Side-chain swaps in a nanobody against a Rieske protein

The target is the Rieske (2Fe-2S) protein from a Planctomycetota bacterium.

Target sequence: MSSELQPDTESGTRWTPLVPLADLPTDGEGRTVELNGFRLAVFHLDGEVRVVDDECPHAGASLGAGICVSGEVTCPWHGWHFRLSDGENTDGLPERVAVYAARVSAEGIVEAVLG

Starting nanobody, numbered sequentially along the chain: QVQLVESGGGLVQAGGTLKLSCAASGSISDLNIMAWYRQAPGKQRELVASISISGRQLYADSVKGRFTISKDNAENTLYLRMNSLKPEDTAVYYCKALRVLNGEPHDYWGQGTQVTVSS

The predicted pose of the binder on its target:
Amino acid sequence: MSSELQPDTESGTRWTPLVPLADLPTDGEGRTVELNGFRLAVFHLDGEVRVVDDECPHAGASLGAGICVSGEVTCPWHGWHFRLSDGENTDGLPERVAVYAARVSAEGIVEAVLG
Amino acid sequence: QVQLVESGGGLVQAGGTLKLSCAASGSISDLNIMAWYRQAPGKQRELVASISISGRQLYADSVKGRFTISKDNAENTLYLRMNSLKPEDTAVYYCKALRVLNGEPHDYWGQGTQVTVSS
Repeated sequence: MSSELQPDTESGTRWTPLVPLADLPTDGEGRTVELNGFRLAVFHLDGEVRVVDDECPHAGASLGAGICVSGEVTCPWHGWHFRLSDGENTDGLPERVAVYAARVSAEGIVEAVLG
Repeated sequence: QVQLVESGGGLVQAGGTLKLSCAASGSISDLNIMAWYRQAPGKQRELVASISISGRQLYADSVKGRFTISKDNAENTLYLRMNSLKPEDTAVYYCKALRVLNGEPHDYWGQGTQVTVSS
């Protein structure tokens, strides 16, 4: 038995339903979802779903109100940019956003691991 | 309240160049994001390029290296220069502006300009 047991997993990964996939824009706009004390930005672009913290680390603006182009979201206030796949700031700054594992269920619901 | 009017569309041969303009009714210097979208018949609207208030430009993969977004704050105009045009670029092109007022985002859209690329 190696460390294949994940420290944040119990008897299964807990997937939290967020929003129907059909309710998401596909043109680069996003959606903010508030659930269980989280405020999340959800994007559906190029056949992929991404879930990140909604709060931009600069001044607290909503990333879900920004736009996504080629996997990068632009914060609507001061124009900071983050790569949605890993949360890295793409302007060369050290601030990051948290990224959550995301999937689409068999019922067409976007789910994420929030814990 | 921002009104946006696109112009510069038309018919162009494949491989050609076209420059679109989007004239705003007021100052664009404090608009948080401006962008070009396009929609071809029977397809979903797609984001083509954006320029943030800081001036950083982003492009959809399908247009990188061929299209250039820019703006002129003195003329209150957003531009899209399209080089090496392909028939797949045929669409209605829309200008969008996003303005944040009192922490609230507001979207403004133009009515669009037609670009047709013939082979």

All structures, and every gain, loss or neutral effect described here, come from computation rather than measurement.

The first mutant is p.Asn32Phe + p.Arg56Thr + p.Pro105Phe + p.Asp107His. In the starting nanobody, which is the initial template, Asn32 in CDR1 hydrogen-bonds to the backbone of target Pro76 and Trp77. Arg56 in CDR2 forms salt bridges with target Glu72 and Asp91 and hydrogen bonds with His81 and Thr90. In CDR3, Pro105 rests on target Ala65, and Asp107 lies near the similarly charged target Glu29. The mutant ranks far lower, with no reliable docked structure. Losing the polar contacts of Asn32 and Arg56 is a plausible cause.

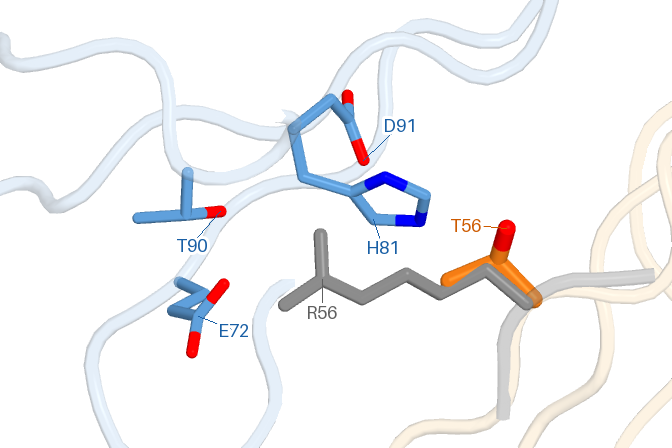
The p.Arg56Thr swap, overlaid on the template pose near target Glu72, His81, Thr90 and Asp91, with the old side chain gray, the new one orange and the target blue. Each close-up shows one of several predicted models, with close polar atoms joined by dashes; the text goes by what most predictions agree on, which may be fewer bonds.

In p.Tyr59Arg + p.Gly103Trp, the old CDR2 tyrosine only grazes target Val69 and Ser70, and the CDR3 glycine grazes target Trp77. The rank is essentially unchanged, and the template stays. Arg59 remains peripheral, while Trp103 packs against target Trp77 without evident benefit.

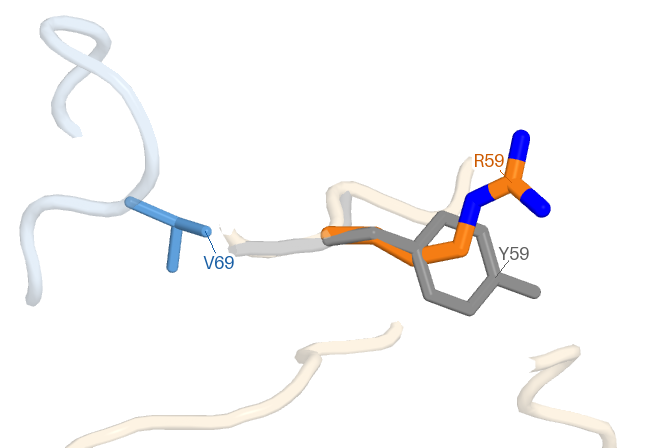
The p.Tyr59Arg swap beside target Val69.

The mutant p.Asn32Trp + p.Gly103Glu changes the asparagine that bonds to the target's Pro76–Trp77 backbone and the glycine near that loop. It is far inferior by the score and cannot be placed with confidence. A bulky indole probably cannot reproduce the amide's hydrogen bonds, although the added charge may contribute.

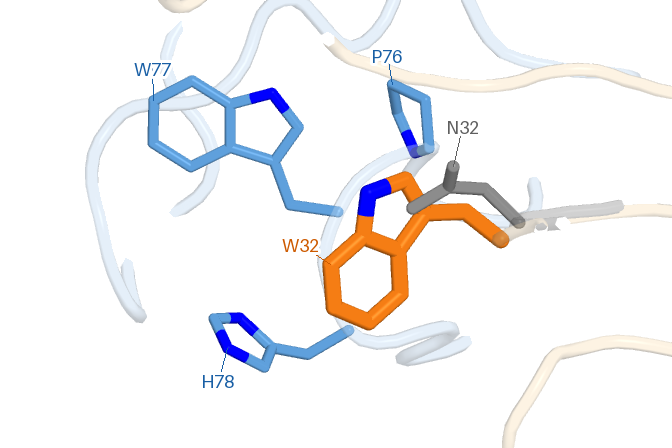
The p.Asn32Trp swap near target Pro76, Trp77 and His78.

Next, p.Ser54Thr + p.Pro105Val replaces a CDR2 serine at the margin of target Gly79 and His81, and the proline on target Ala65. This mutant ranks higher and becomes the template. Thr54 remains marginal, but Val105 reaches both Ala65 and Pro76 of the target, while binder Leu98 loses contact with Pro76. Valine's branched side chain may suit this nonpolar patch, though neither swap is tested alone.

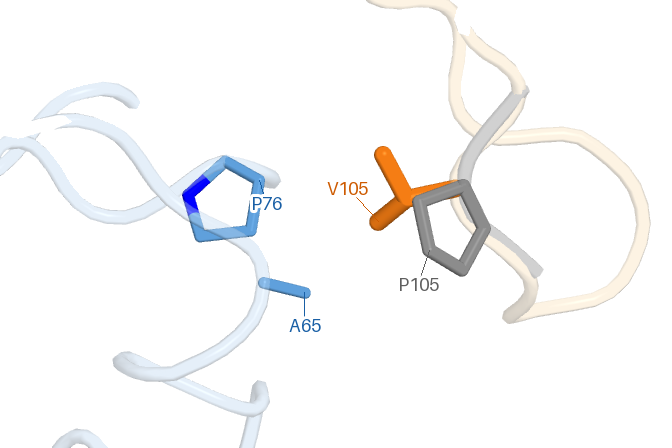
The p.Pro105Val swap with target Ala65 and Pro76.

With p.Asn32Leu + p.Arg56Gln, the swaps fall on the backbone-binding asparagine and the arginine paired with target Glu72 and Asp91. The result is expected to be a much weaker binder, and its pose is unresolved. Leucine is close to asparagine in size but has no side-chain hydrogen-bonding groups, and glutamine lacks arginine's charge, so either could be responsible.

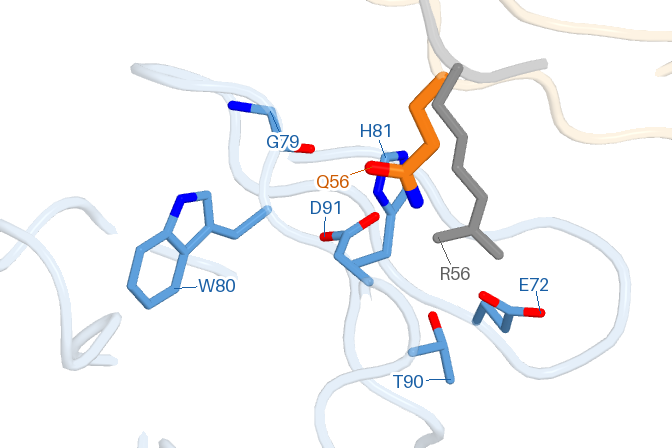
The p.Arg56Gln swap, overlaid on the template pose near target Glu72, His81, Thr90 and Asp91.

The pair p.Ile28Val + p.Ser52Asp alters a CDR1 residue with no stable target contact and a CDR2 serine that skims target Thr74, Gly79 and His81. It is predicted to strengthen binding, and both swaps enter the template. Val28 makes no steady contact either, whereas Asp52 packs against target Thr74 and hydrogen-bonds to His81. Binder Thr54 now meets target Gly79, and the Gly103 backbone bonds to target Trp77, although Arg56 and Leu58 give up some packing. The carboxylate's bond to the histidine is the likeliest source of the gain.

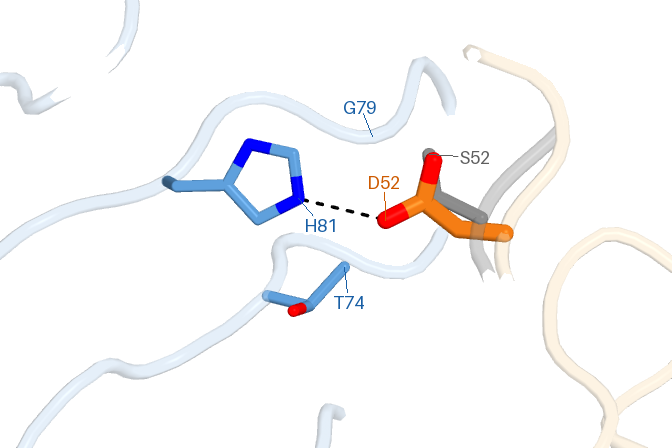
The p.Ser52Asp swap with target Thr74, Gly79 and His81.

In p.Ser50Thr + p.Arg99Gln + p.Asn102Glu + p.Asp107Asn, the CDR2 serine lightly touches target Ile67 and Val69, Arg99 and Asn102 in CDR3 have no steady partners, and Asp107 sits near target Glu29. The mutant is superior by the score and is carried forward whole. Thr50 packs against target Val69, binder Leu98 regains target Pro76, and the new CDR3 residues make no lasting contacts. Threonine's extra methyl and relief of the repulsion at position 107 may both help, but their effects cannot be separated.

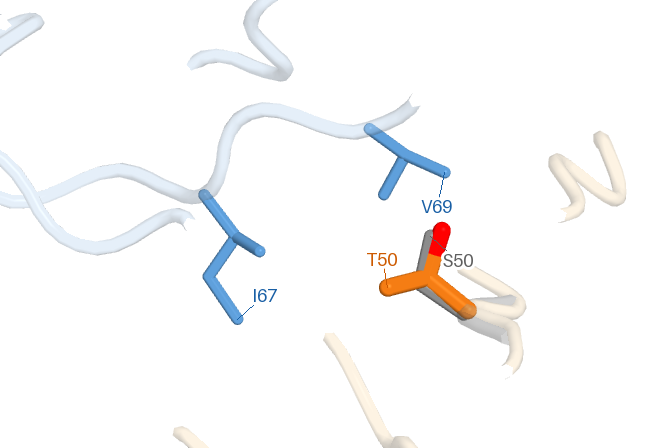
The p.Ser50Thr swap beside target Ile67 and Val69.

The mutant p.Asp52Ser + p.Tyr59Phe restores serine where aspartate engages target Thr74 and His81, and removes the hydroxyl from the peripheral tyrosine. It ranks worse, so the template stays. Phe59 is still peripheral, Ser52 lacks the bond to target His81, and the contacts of binder Thr54 and Gly103 disappear. Modest gains elsewhere apparently do not compensate, which supports a role for Asp52.

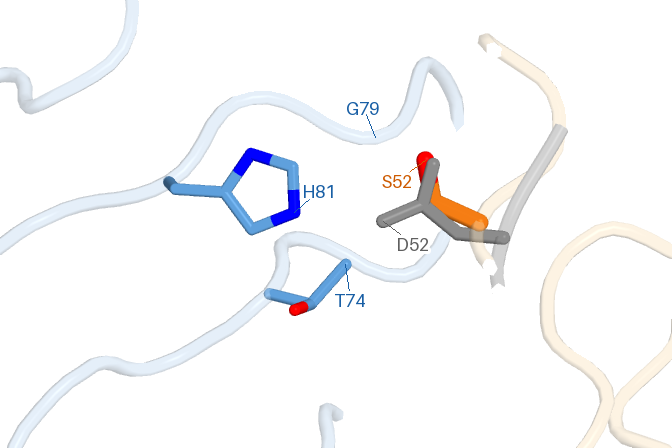
The p.Asp52Ser swap with target Thr74, Gly79 and His81.

In p.Asp52Glu + p.Arg56Glu, both old residues hydrogen-bond to target His81, and the arginine also holds the salt bridges. The combination is predicted to weaken binding. Glu52 bonds to target Thr74 and His81, but Glu56 puts negative charge near target Asp91, and binder Thr50, Ile53 and Thr54 lose their packing. Charge reversal at position 56 is the more likely liability.

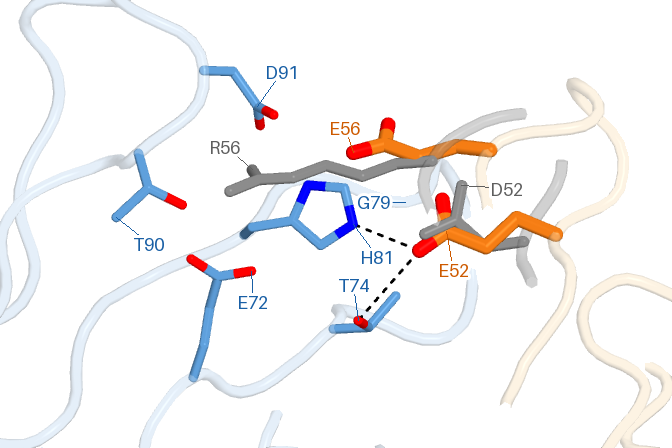
The p.Arg56Glu and p.Asp52Glu swaps near target Glu72, Thr74, His81 and Asp91.

The swaps p.Tyr59Lys + p.Val100Pro affect the tyrosine bordering target Val69 and Ser70 and a CDR3 valine lying against target Pro76 and Trp77. This mutant ranks much lower. Lys59 gains a backbone bond to target Ser70, but Pro100 retains only Trp77. Binder Leu98 also leaves target Pro76, Ile33 shifts from Ile67 to Pro76, and Gly103 loses its bond. Proline's rigid backbone may distort CDR3.

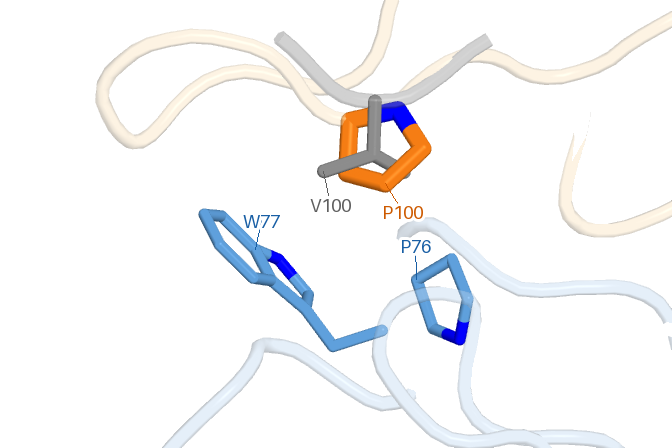
The p.Val100Pro swap with target Pro76 and Trp77.

The mutant p.Asn32Asp + p.Ile33Glu + p.Leu98Ser + p.Gly103Arg changes residues that hydrogen-bond to the target's Pro76–Trp77 segment (Asn32, Gly103) or cover target Ile67 with Thr74 (Ile33) or with Pro76 (Leu98). It is far inferior by the score, and no dependable pose emerges. Aspartate lacks asparagine's amide donor, and polar side chains probably suit the greasy Ile67 surface poorly.

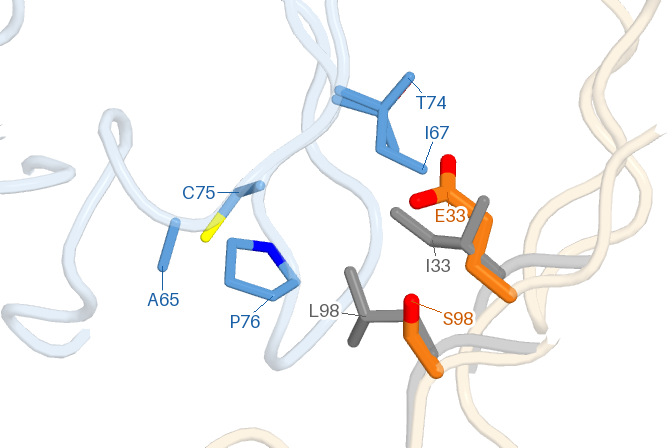
The p.Ile33Glu and p.Leu98Ser swaps, overlaid on the template pose near target Ile67, Thr74 and Pro76.

In p.Ile33Val + p.Arg56Asp, the isoleucine covers target Ile67 and Thr74, and the arginine bridges to target Glu72 and Asp91. A much weaker binder is expected. Val33 touches target Thr74 and Pro76 but misses Ile67. Asp56 packs against target His81, yet has no salt bridges and sits near Asp91. Repulsion and reduced hydrophobic cover may add together.

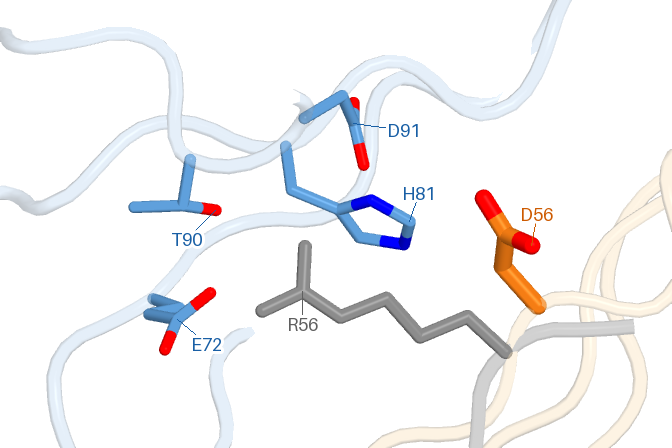
The p.Arg56Asp swap near target Glu72, His81, Thr90 and Asp91.

The set p.Asn32Phe + p.Asp52Gly + p.Arg56Leu + p.Gly103Thr replaces the binder's hydrogen-bonding partners for target Pro76, Trp77 and His81, including the salt-bridging arginine. It ranks far worse and yields no trustworthy complex. Stripping polar groups from CDR1 and CDR2 together probably leaves too little to orient the nanobody.

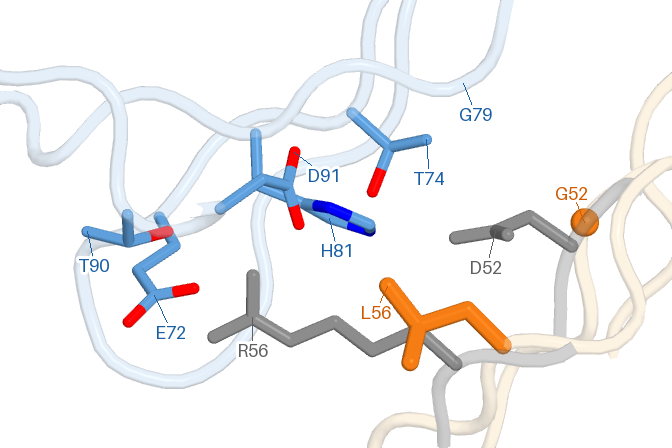
The p.Arg56Leu and p.Asp52Gly swaps near target Glu72, Thr74, His81 and Asp91.

With p.Arg56Leu + p.Leu58Ile + p.Val100Pro + p.Val105Ile, the arginine is changed along with a leucine on target Val69 and Glu72 and the valines flanking target Pro76. Binding is predicted to weaken greatly. Leu56 keeps only its packing on target His81, Ile58 loses Glu72, and Pro100 loses Pro76, while Ile105 preserves the valine's contacts. Binder Asp61 and Gly103 lose their hydrogen bonds to target Ser70 and Trp77. The missing salt bridges and the proline are the main suspects.

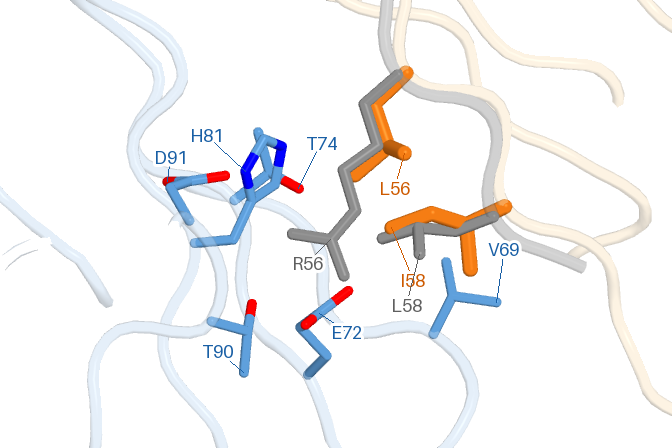
The p.Arg56Leu and p.Leu58Ile swaps near target Val69, Glu72, His81 and Asp91.

The mutant p.Asn32Leu + p.Ile53Tyr alters the backbone-binding asparagine and a CDR2 isoleucine resting on target His78. It ranks far lower, without a credible pose. Arg56 is intact here, which again points toward the loss of Asn32, although the tyrosine may also crowd the target loop.

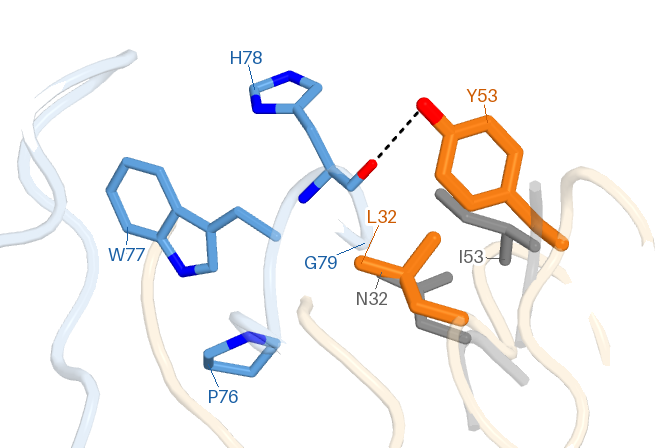
The p.Ile53Tyr and p.Asn32Leu swaps near target Pro76, Trp77, His78 and Gly79.

In p.Val100His + p.Gly103Gln, the valine contacts target Pro76 and Trp77, and the glycine's backbone bonds to Trp77. The mutant is inferior by the score. Both new side chains pack against target Trp77, and His100 bonds to its backbone. However, position 100 loses target Pro76, position 103 loses its hydrogen bond, and binder Ile33 and Val105 leave target Ile67 and Ala65. Extra contact with the tryptophan seems not to repay these losses.

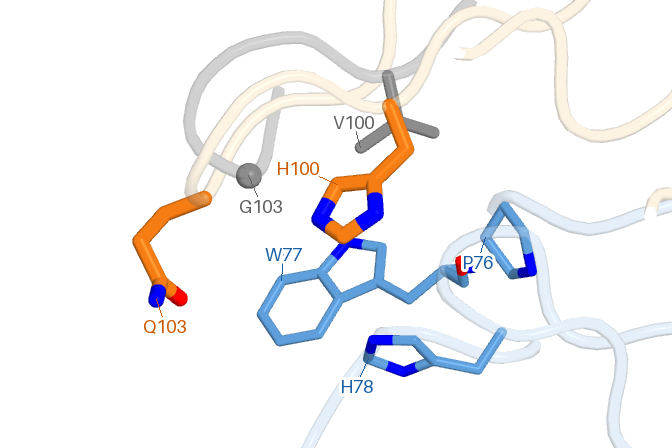
The p.Val100His and p.Gly103Gln swaps near target Pro76, Trp77 and His78.

The swaps p.Ile33His + p.Thr50Tyr + p.Ile53Trp + p.Leu98Asp replace residues that together cover target Ile67, Val69, Thr74, Pro76 and His78. This mutant is expected to bind far more weakly, and its placement is uncertain. Large rings may not fit the space, and aspartate would be costly to bury. Keeping Asn32 and Arg56 is apparently not sufficient.

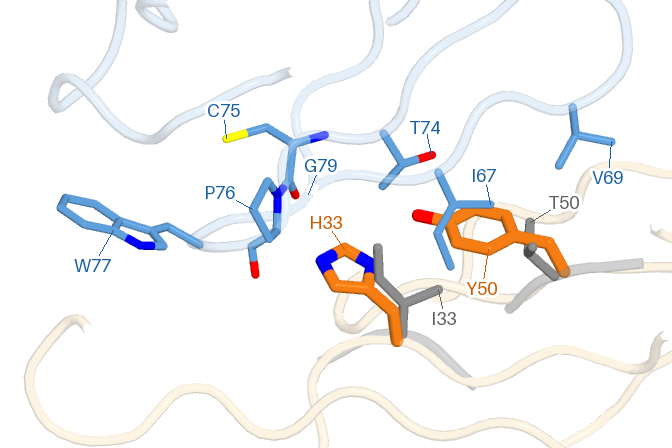
The p.Ile33His and p.Thr50Tyr swaps, overlaid on the template pose near target Ile67, Val69, Thr74 and Pro76.

In p.Thr50Ser + p.Ile53Leu + p.Thr54Val + p.Arg56Gln, the old CDR2 residues contact target Val69, His78, Gly79 and the acidic patch around His81, respectively. The mutant ranks much worse. Leu53 still meets target His78, but Ser50 and Val54 lose their packing, as does Asp52. Gln56 bonds to target His81 without forming salt bridges, suggesting that a neutral polar group is a poor substitute for arginine.

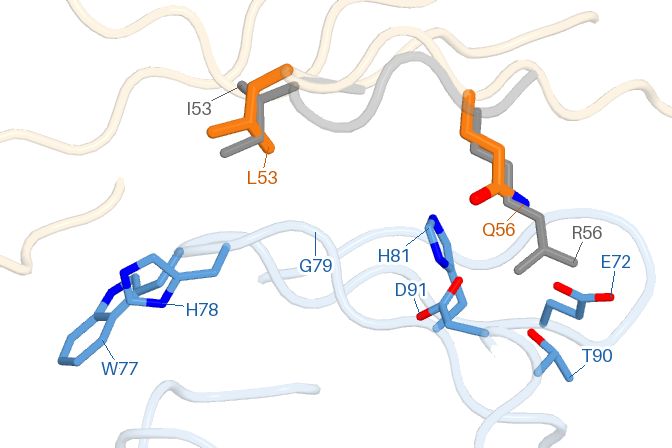
The p.Arg56Gln and p.Ile53Leu swaps near target Glu72, His78, His81 and Asp91.

The CDR3 mutant p.Leu98Ile + p.Val105Pro + p.His106Tyr + p.Asn107Tyr changes the leucine on target Ile67 and Pro76, the valine on target Ala65 and Pro76, and residues with no steady contacts. It ranks lower. Ile98 keeps only target Ile67, Pro105 merely brushes Ala65, and Gly103 loses its bond to Trp77. Tyr106 finds no partner, while Tyr107 bonds to the target's Ala65 backbone. Reduced CDR3 packing on target Pro76 may explain the decline, even though binder Ile33 shifts onto it.

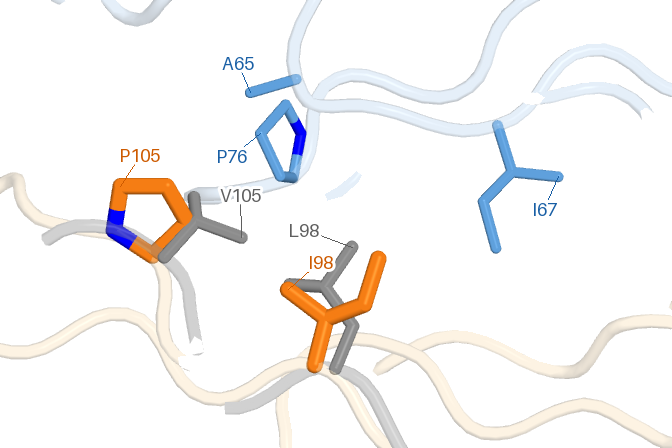
The p.Leu98Ile and p.Val105Pro swaps with target Ala65, Ile67 and Pro76.

The best design is the remaining template, p.Ile28Val + p.Ser50Thr + p.Ser52Asp + p.Ser54Thr + p.Arg99Gln + p.Asn102Glu + p.Pro105Val + p.Asp107Asn. It ranks far higher than the starting nanobody, and its interface is predicted with confidence.

Final sequence: QVQLVESGGGLVQAGGTLKLSCAASGSVSDLNIMAWYRQAPGKQRELVATIDITGRQLYADSVKGRFTISKDNAENTLYLRMNSLKPEDTAVYYCKALQVLEGEVHNYWGQGTQVTVSS

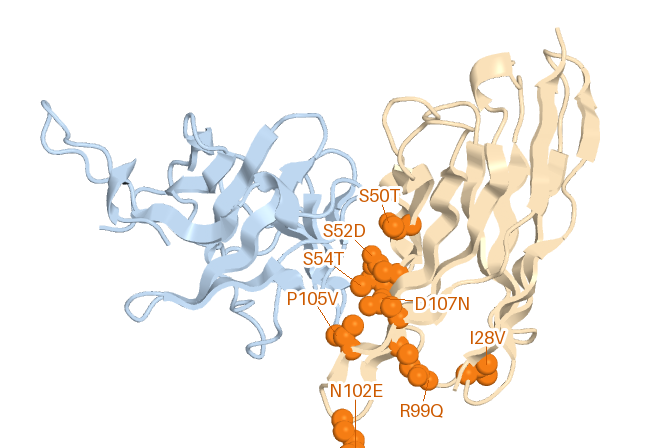
The whole final complex, with the target pale blue, the binder pale orange and side chains that differ from the start as orange spheres.

For this target, the predictions favor polar anchors set among compact packing residues, although every mutant combines swaps and individual contributions remain inferred. The anchors are an amide at binder position 32 for the target's Pro76–Trp77 backbone, a carboxylate at 52 for target His81, and arginine at 56 for target Glu72, Thr90 and Asp91. Aliphatic side chains at binder positions 33, 53, 58, 98, 100 and 105, with threonine at 50 and 54, cover the target surface spanning Ala65, Ile67, Val69, Thr74 and Pro76 to Gly79. Binder Gly103 adds a backbone bond to target Trp77, and Arg45 and Lys96, never varied, pair with target Asp27 and Glu29. The predictions disfavor replacing Asn32, neutralizing or reversing the charge at 56, placing proline at 100, and introducing charged or bulky aromatic groups at the packing positions 33, 50, 53 and 98.